Designing a minibinder against an RNA polymerase beta subunit sequence

The site on this target, from the DNA-directed RNA polymerase subunit beta of Nocardia amamiensis, mixes nonpolar helix and strand surfaces with arginines and acidic side chains. A binder must cover the greasy patches while accommodating charges of both signs, which are costly to strip of water.

Target sequence: MDGETRRIALRAGAVAAVTVPERLGEIVHADISRQYLLGPVIAHGSCRWTILARPDDTGALAADSDIFTVLLRAAATIVPNGGEVVLPSPGDERSGYRRWVVALRDTFRPHISTVVHSIITCSRRSGS

Starting binder, 86 residues: NRRVSLAEAREIVSRLRRKLFPDAEESEEAERFFDRLARGETVAFILSPDEIRLEFDDEDDGQRLTIRLDHNGNLLSASESFERRQ

Predicted starting complex, target first:
């Protein structure tokens, strides 16, 4: 045990995040990459990916009362304002439990609405 | 504030799942997700005047899933984090 001090460095508010199943994450990753809007992505050992984003400044997500239902249908979660975002530690990366799929450094972060739209689109196609 | 029983928590999750999939059409990923929640290996459940909070711990991964609902069943938030185990 190397001292316990894993503190979440990211504050919900300036950083937004959405966590999805790995398989859906791969599809969403490809979709966002085609738009040249790819940002940092974390893979967890639980077969889930967390996509980092910029918060919604337009209010579109807040105005859509059905958005939480649609996301949960895809097994997706959003980190709320004040929530925690866990980042890979050096120990995590050595063990392979949690790693960067797309590195944080110098990476643009897509708007969260872009990420959510991609999730909705990609999940509906997989349901057929 | 008081805790809900495991049986009550499973009923709340089941009701949410039926609301999400009224025709019982789930993707493989959604099915796995909700089946994992239904197994409830380590969970903490909190009922307060303003919300229902369900917390699911995966001690193998150190992951905590938190789902918050209002008393009408509207989703307030869903988050995943990794907690250092004591």
């Amino acid at each position: 045990m190397d001292g316990e001090t894993r503190r979440i460095a990211l504050r919900a508010g300036a950083v937004a995040a959405v966590t999805v199943p790995e398989r859906l994450g791969e599809i969403v990753h490809a979709d966002i990459s085609r738009q040249y809007l790819l940002g940092p992505v974390i893979a967890h050992g639980s077969c889930r990916w967390t996509i980092l984003a910029r918060p919604d400044d337009t209010g579109a997500l807040a105005a859509d009362s059905d958005i939480f239902t649609v996301l949960l249908r895809a097994a997706a979660t959003i980190v709320p304002n004040g929530g925690e975002v866990v980042l890979p530690s050096p120990g995590d990366e050595r063990s392979g439990y949690r790693r960067w799929v797309v590195a944080l450094r110098d990476t643009f972060r897509p708007h969260i609405s872009t990420v959510v739209h991609s999730i909705i689109t990609c999940s509906r196609r997989s349901g057929s | 504030n008081r805790r809900v029983s495991l049986a009550e928590a499973r009923e709340i999750v089941s009701r949410l799942r039926r609301k999400l999939f009224p025709d019982a059409e789930e993707s493989e990923e959604a099915e796995r997700f909700f089946d994992r929640l239904a197994r409830g290996e380590t969970v903490a459940f909190i009922l307060s005047p303003d919300e229902i909070r369900l917390e699911f711990d995966d001690e193998d991964d150190g992951q905590r899933l938190t789902i918050r609902l209002d008393h009408n069943g509207n989703l307030l938030s869903a988050s995943e984090s990794f907690e250092r185990r004591q």

All structures and binding changes here are computed, and none is measured. Each design is compared with the reference, the best binder so far, and all substitutions are in the binder.

1. Problem: Would you keep E25L or drop it? Solution: Drop it; predicted binding suffers badly. The binder's loop residue Glu25 has no stable contact with the target, yet the leucine design cannot be placed with confidence. The contacts do not explain this.

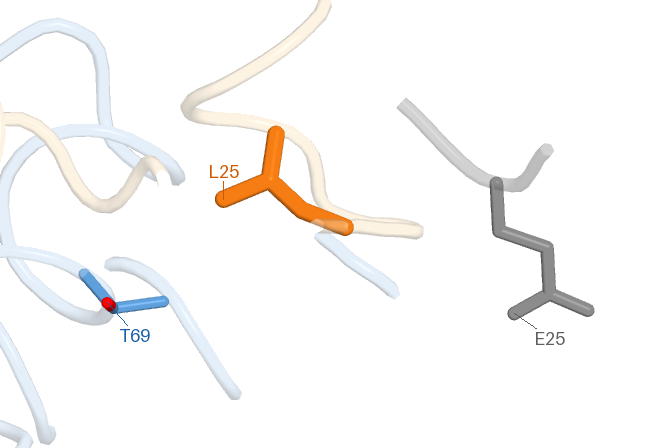
E25L overlaid on the reference pose near target Thr69, with the old side chain gray, the new one orange and target residues blue. These views use one predicted model apiece and draw its polar contacts as dashes; the text counts only contacts that most of the models share.

2. Problem: Which binds more strongly, Q63E + A78Y or the reference? Solution: The reference, by a wide predicted margin. In the binder's third and fourth strands, Gln63 grazes target Ser46 and Arg48, and Ala78 grazes target Thr77 and Ile78. The design has no reliable pose. Tyrosine may be too bulky here, but neither substitution is tested alone.

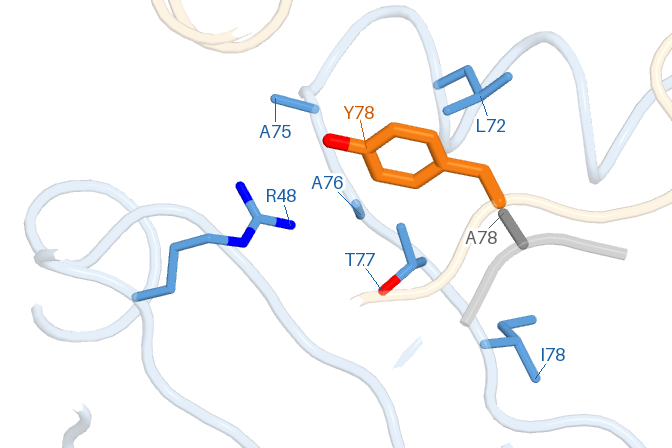
A78Y overlaid on the reference pose, with target Arg48, Leu72, Ala75, Thr77 and Ile78.

3. Problem: Would you regret ordering E29R + D61N? Solution: Probably; modelled binding gets far worse. Binder Glu29, in the second helix, lies against target Pro21 and forms a salt bridge with target Arg23, while binder Asp61 makes a backbone hydrogen bond to target Tyr97. No convincing complex emerges. Repulsion between the new arginine and Arg23 is plausible, though D61N may contribute.

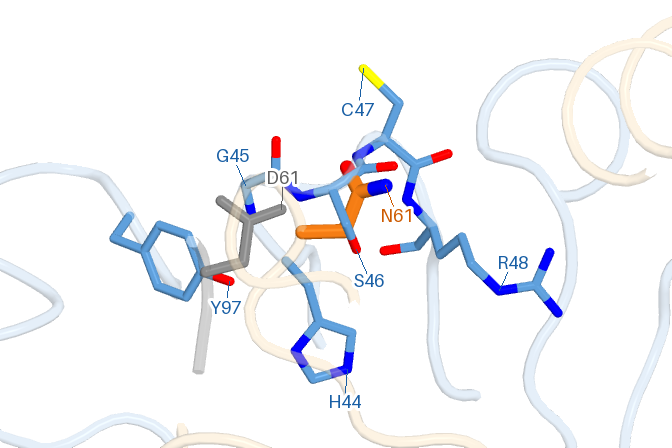
D61N overlaid on the reference pose, with target Ser46, Arg48 and Tyr97.

4. Problem: Is S27A worth making? Solution: Probably not; binding is predicted to fall sharply. Binder Ser27 has no lasting target contact, but with alanine the pose becomes uncertain. The hydroxyl might support the loop leading into the second helix, although the contacts offer no evidence for that.

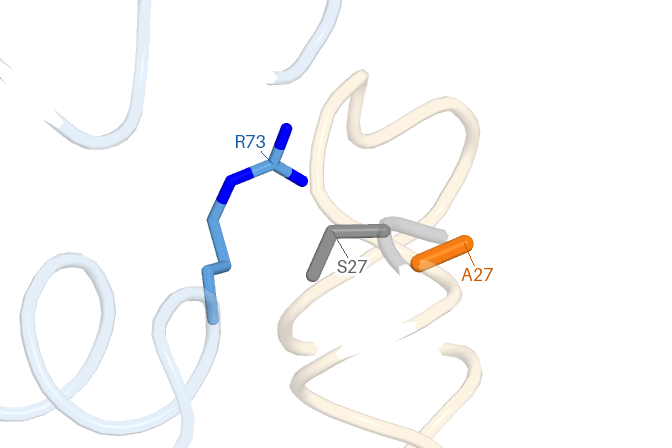
S27A overlaid on the reference pose near target Arg73.

5. Problem: Should you keep D61L + S79T? Solution: Keep it; predicted binding improves. In a binder loop, Leu61 retains aspartate's backbone hydrogen bond to target Tyr97 and now rests against target Ser46. In the fourth strand, Thr79 reaches target Ile78 as well as the Pro80 that serine already touches. Both add nonpolar surface, and either may account for the gain. This design becomes the reference.

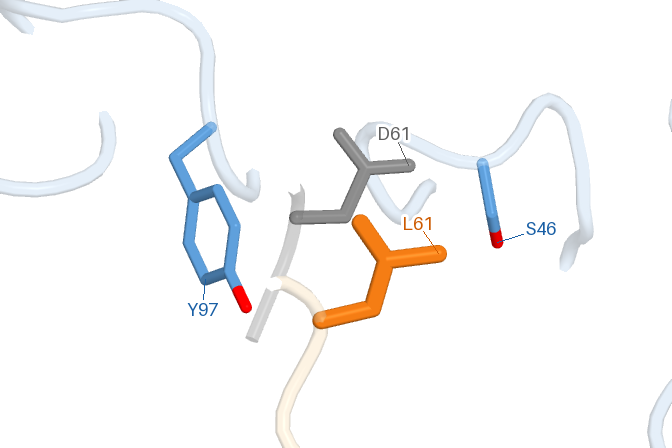
D61L with target Ser46 and Tyr97.

6. Problem: How does E83Y rank against the reference? Solution: The design appears stronger in the prediction. Binder Glu83, in the fourth strand, only brushes target Val86, and tyrosine only brushes target Val86 and Arg98. Nearby, however, binder Glu80 and Phe82 settle against target Arg48, and binder Arg84 gains a salt bridge with target Asp92. Removing an acid that lies close to target Glu84 in the starting complex may let the strand seat better. E83Y joins the reference.

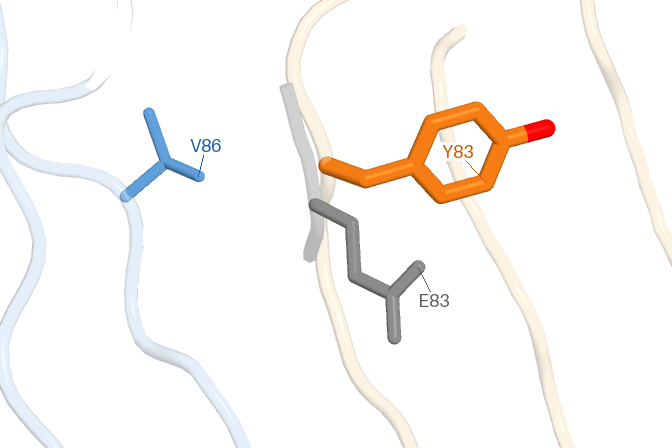
E83Y with target Val86.

7. Problem: Is L47E an order you would regret? Solution: Not really; predicted binding is about unchanged. Neither leucine nor glutamate at this first-strand position engages the target. Binder Phe82 trades its contact with target Arg48 for a backbone hydrogen bond to target Glu84, and binder Arg84 meets target Val86, to no net benefit. The reference stays.

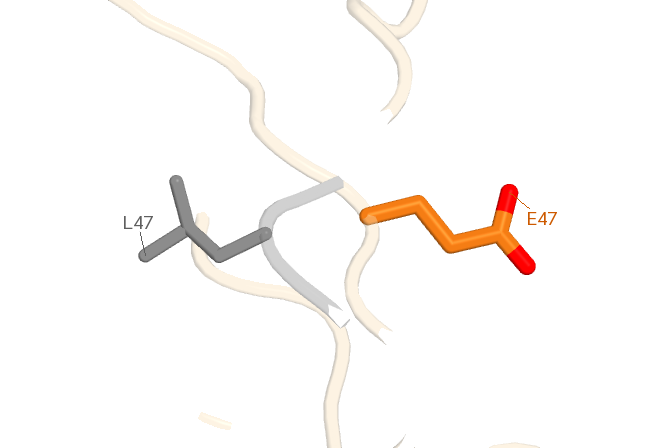
L47E, with no target residue close enough to draw.

8. Problem: Is E25L worth trying on the present reference? Solution: Probably not; a drop in binding is predicted. Neither side chain holds a target contact. Binder Phe82 leaves target Arg48, but that also happens harmlessly with L47E. Since leucine does poorly in both backgrounds, the loop may prefer a polar residue here.

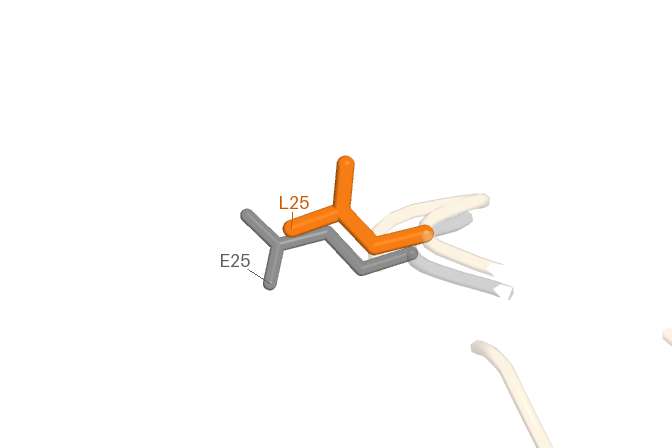
E25L, with no target residue within drawing range.

9. Problem: Do you keep K19F or drop it? Solution: Drop it; computed binding suffers greatly. Binder Lys19, in the first helix, just reaches target Arg73. An aromatic ring can stack on arginine, but this design yields no dependable pose, and so faint an original contact does little to explain why.

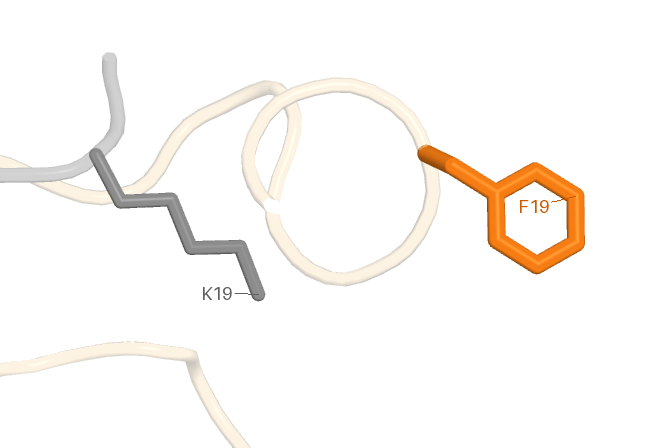
K19F overlaid on the reference pose, with no target residue close enough to draw.

10. Problem: Which is stronger, E11R + L47E or the reference? Solution: Neither; their predicted binding looks equivalent. Binder positions 11, in the first helix, and 47 make no persistent target contact before or after. That probably explains why even a charge reversal is tolerated.

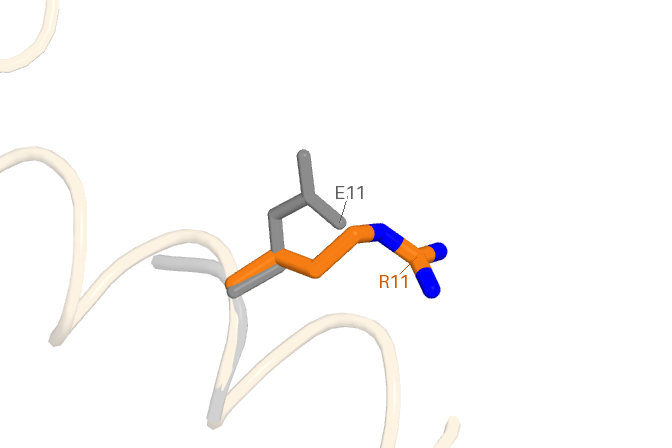
E11R, with no target residue near enough to show.

11. Problem: Would ordering F82Q be a cause for regret? Solution: Not really; modelled binding stays about level. Binder Phe82, in the fourth strand, lies against target Thr19, His44 and Arg48. Glutamine instead hydrogen-bonds to target Thr50 and the backbones of target Glu84 and Val86, and touches target Val85 and Val86. These gains may offset losing the ring and the packing of binder Thr79 on target Ile78 and binder Glu80 on target Arg48.

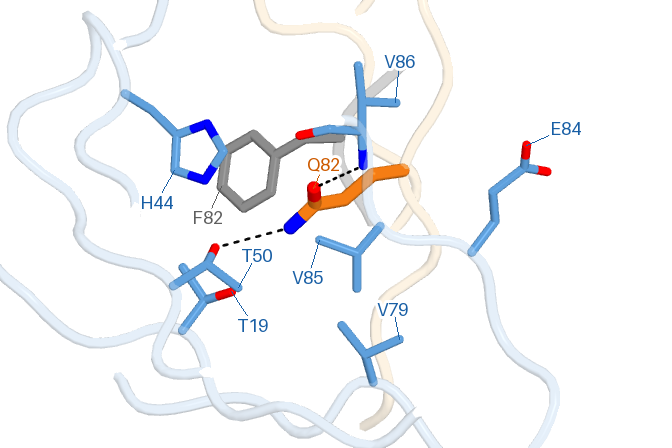
F82Q with target Thr19, His44, Thr50, Glu84, Val85 and Val86.

12. Problem: Is L47E + S77T worth it? Solution: Not for binding; no real change is expected. Binder position 47 again stays clear of the target. In the fourth strand, threonine meets target Phe68 just as binder Ser77 does, so its extra methyl finds no new partner. Binder Leu20 loses touch with target Thr69 at no evident cost.

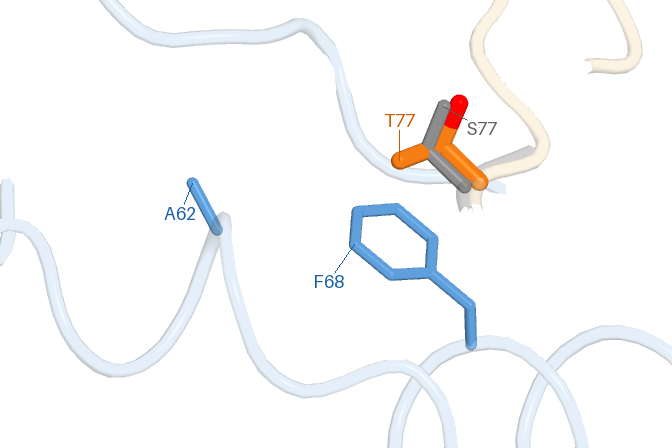
S77T with target Ala62 and Phe68.

13. Problem: Would you keep or drop F82T? Solution: Either way; predicted binding hardly shifts, so the reference stays. Threonine keeps the contact with target His44, touches target Val86 and hydrogen-bonds to the backbones of target Glu84 and Val86. Binder Gln63 also gains a hydrogen bond to target Ser46. As with glutamine, polar bonds seem able to replace aromatic packing.

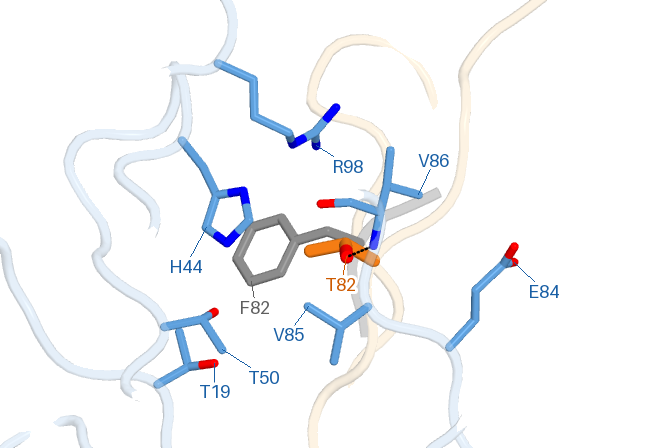
F82T with target Thr19, His44, Glu84 and Val86.

14. Problem: Where does E29R + E80K rank against the reference? Solution: The reference is predicted to bind far more strongly. Binder Glu29 pairs with target Arg23. Binder Glu80, in the fourth strand, pairs with target Arg48 and hydrogen-bonds to target Thr77 and the Ile78 backbone. The design has no trustworthy pose. Both substitutions put positive charge where an arginine needs a partner, a likely cause, though their shares cannot be separated.

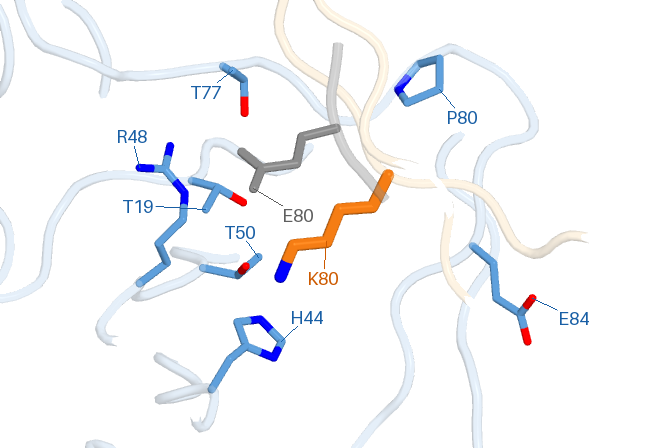
E80K overlaid on the reference pose, with target Arg48, Thr77 and Glu84.

15. Problem: Might you regret ordering Y83D? Solution: Probably; predicted binding gets much worse. Tyrosine skims target Val86 and Arg98, whereas aspartate skims target Arg7 and Val86. Binder Glu80 and Phe82 lose their packing against target Arg48, and Phe82 also leaves target Thr19. Both acids fare worse than tyrosine here, suggesting that negative charge near target Glu84 unsettles the strand.

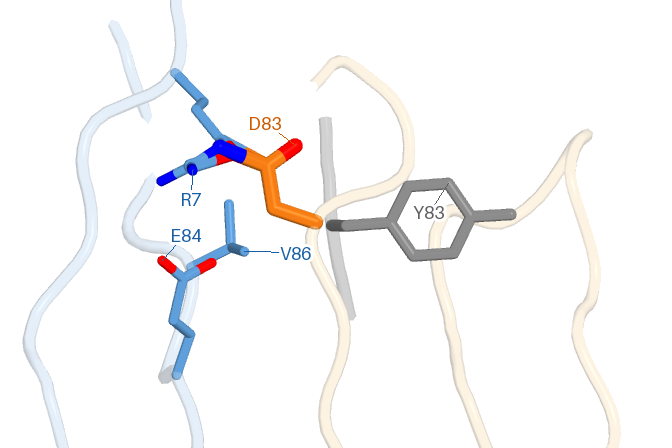
Y83D with target Arg7, Glu84 and Val86.

16. Problem: Is F34M worth a try? Solution: Probably not; binding is predicted to fall steeply. Binder Phe34, in the second helix, presses against target Leu72, and the methionine design has no well-defined pose. Methionine is also hydrophobic, so the ring's rigid shape may matter, either at the interface or within the binder.

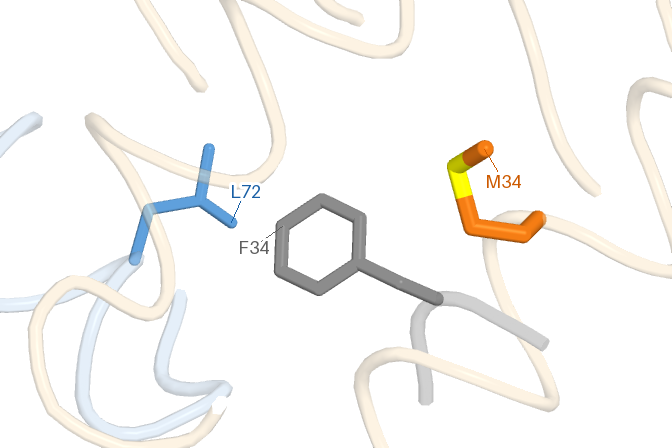
F34M overlaid on the reference pose, with target Leu72.

17. Problem: Keep V13L + F21Y, or drop it? Solution: Either way; computed binding is much the same, and the reference stays. Binder position 13, in the first helix, contacts no target residue steadily in either form. In the following loop, Tyr21 preserves phenylalanine's packing against target Arg73 and adds a hydrogen bond to its backbone, while binder Leu20 slips off target Thr69. The new bond may merely replace one made with water.

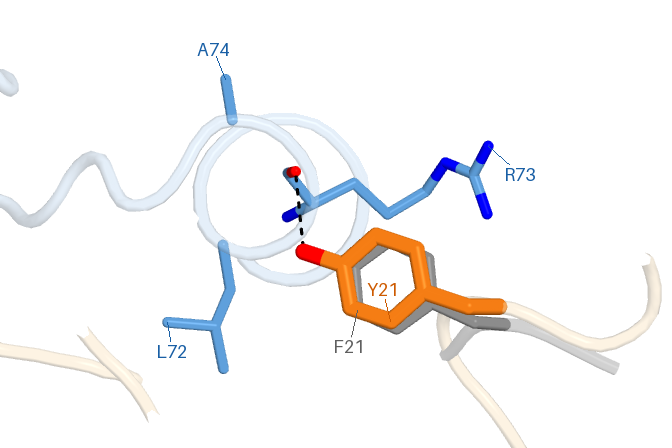
F21Y with target Leu72, Arg73 and Ala74.

18. Problem: Which binds more tightly, A30N or the reference? Solution: The reference, and the predicted gap is large. Binder Ala30, in the second helix, lightly touches target Arg73 and Ala75. Asparagine hydrogen-bonds to both their backbones, so the contacts alone would suggest a gain. Crowding, or the cost of burying an amide, may outweigh those bonds.

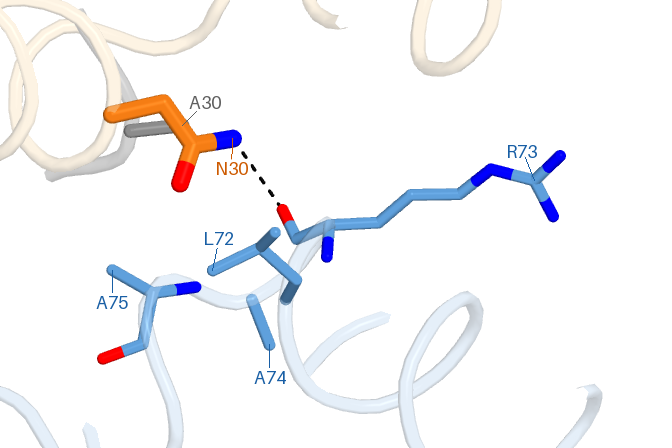
A30N with target Leu72, Arg73, Ala74 and Ala75.

19. Problem: Would you regret an order for F82T + R85A? Solution: Probably; modelled binding is far worse. Binder Arg85, in the terminal loop, lies against target Tyr97, a contact alanine loses. Thr82 now only grazes target Glu84, in place of phenylalanine's contacts with target Thr19, His44 and Arg48. Since F82T alone is neutral, R85A is implicated, at least in this combination.

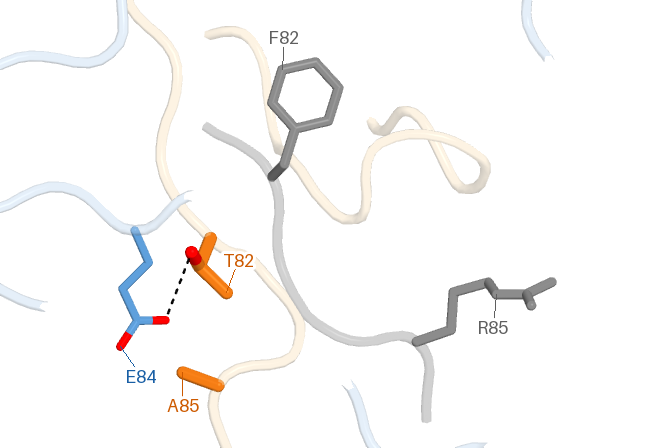
F82T + R85A with target Glu84, the reference binder overlaid on the new pose.

The best design overall is number 6, carrying D61L + S79T + E83Y. It has a confidently modelled interface and is predicted to bind far better than the starting binder.

Final sequence: NRRVSLAEAREIVSRLRRKLFPDAEESEEAERFFDRLARGETVAFILSPDEIRLEFDDEDLGQRLTIRLDHNGNLLSATESFYRRQ

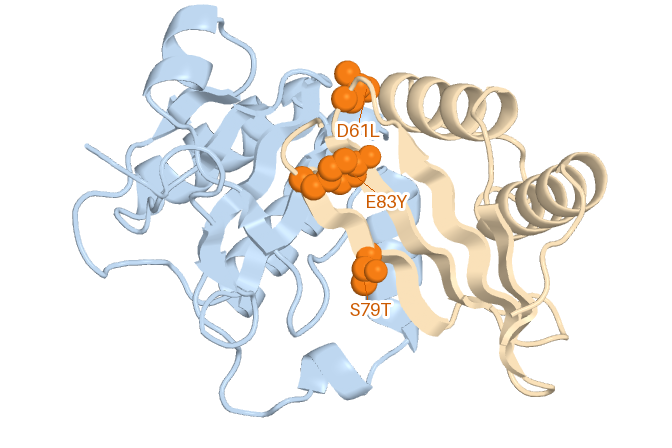
The final complex, with the target pale blue, the binder pale orange and the substituted side chains as orange spheres.

The predictions favor a binder that covers target Leu72 and its helical neighbors with hydrophobic side chains: Leu20, Phe21, Phe33, Phe34 and Leu75, with small residues at binder positions 30 and 78. They favor acids opposite the target's arginines, with binder Glu28 and Glu29 at Arg23 and binder Glu80 at Arg48. Binder Leu61 and Thr79 are favored as a pair, as is tyrosine at 83. Beyond it, binder Arg84 pairs with target Asp92 and binder Arg85 rests on target Tyr97. Binder position 82 accepts phenylalanine, glutamine or threonine.

The predictions argue against an acid at binder position 83, asparagine at 30, methionine at 34 and, from paired substitutions only, positive charge at 29 or 80 and loss of Arg85. They also favor leaving binder Lys19, Glu25 and Ser27 in place, although these make little or no contact with the target.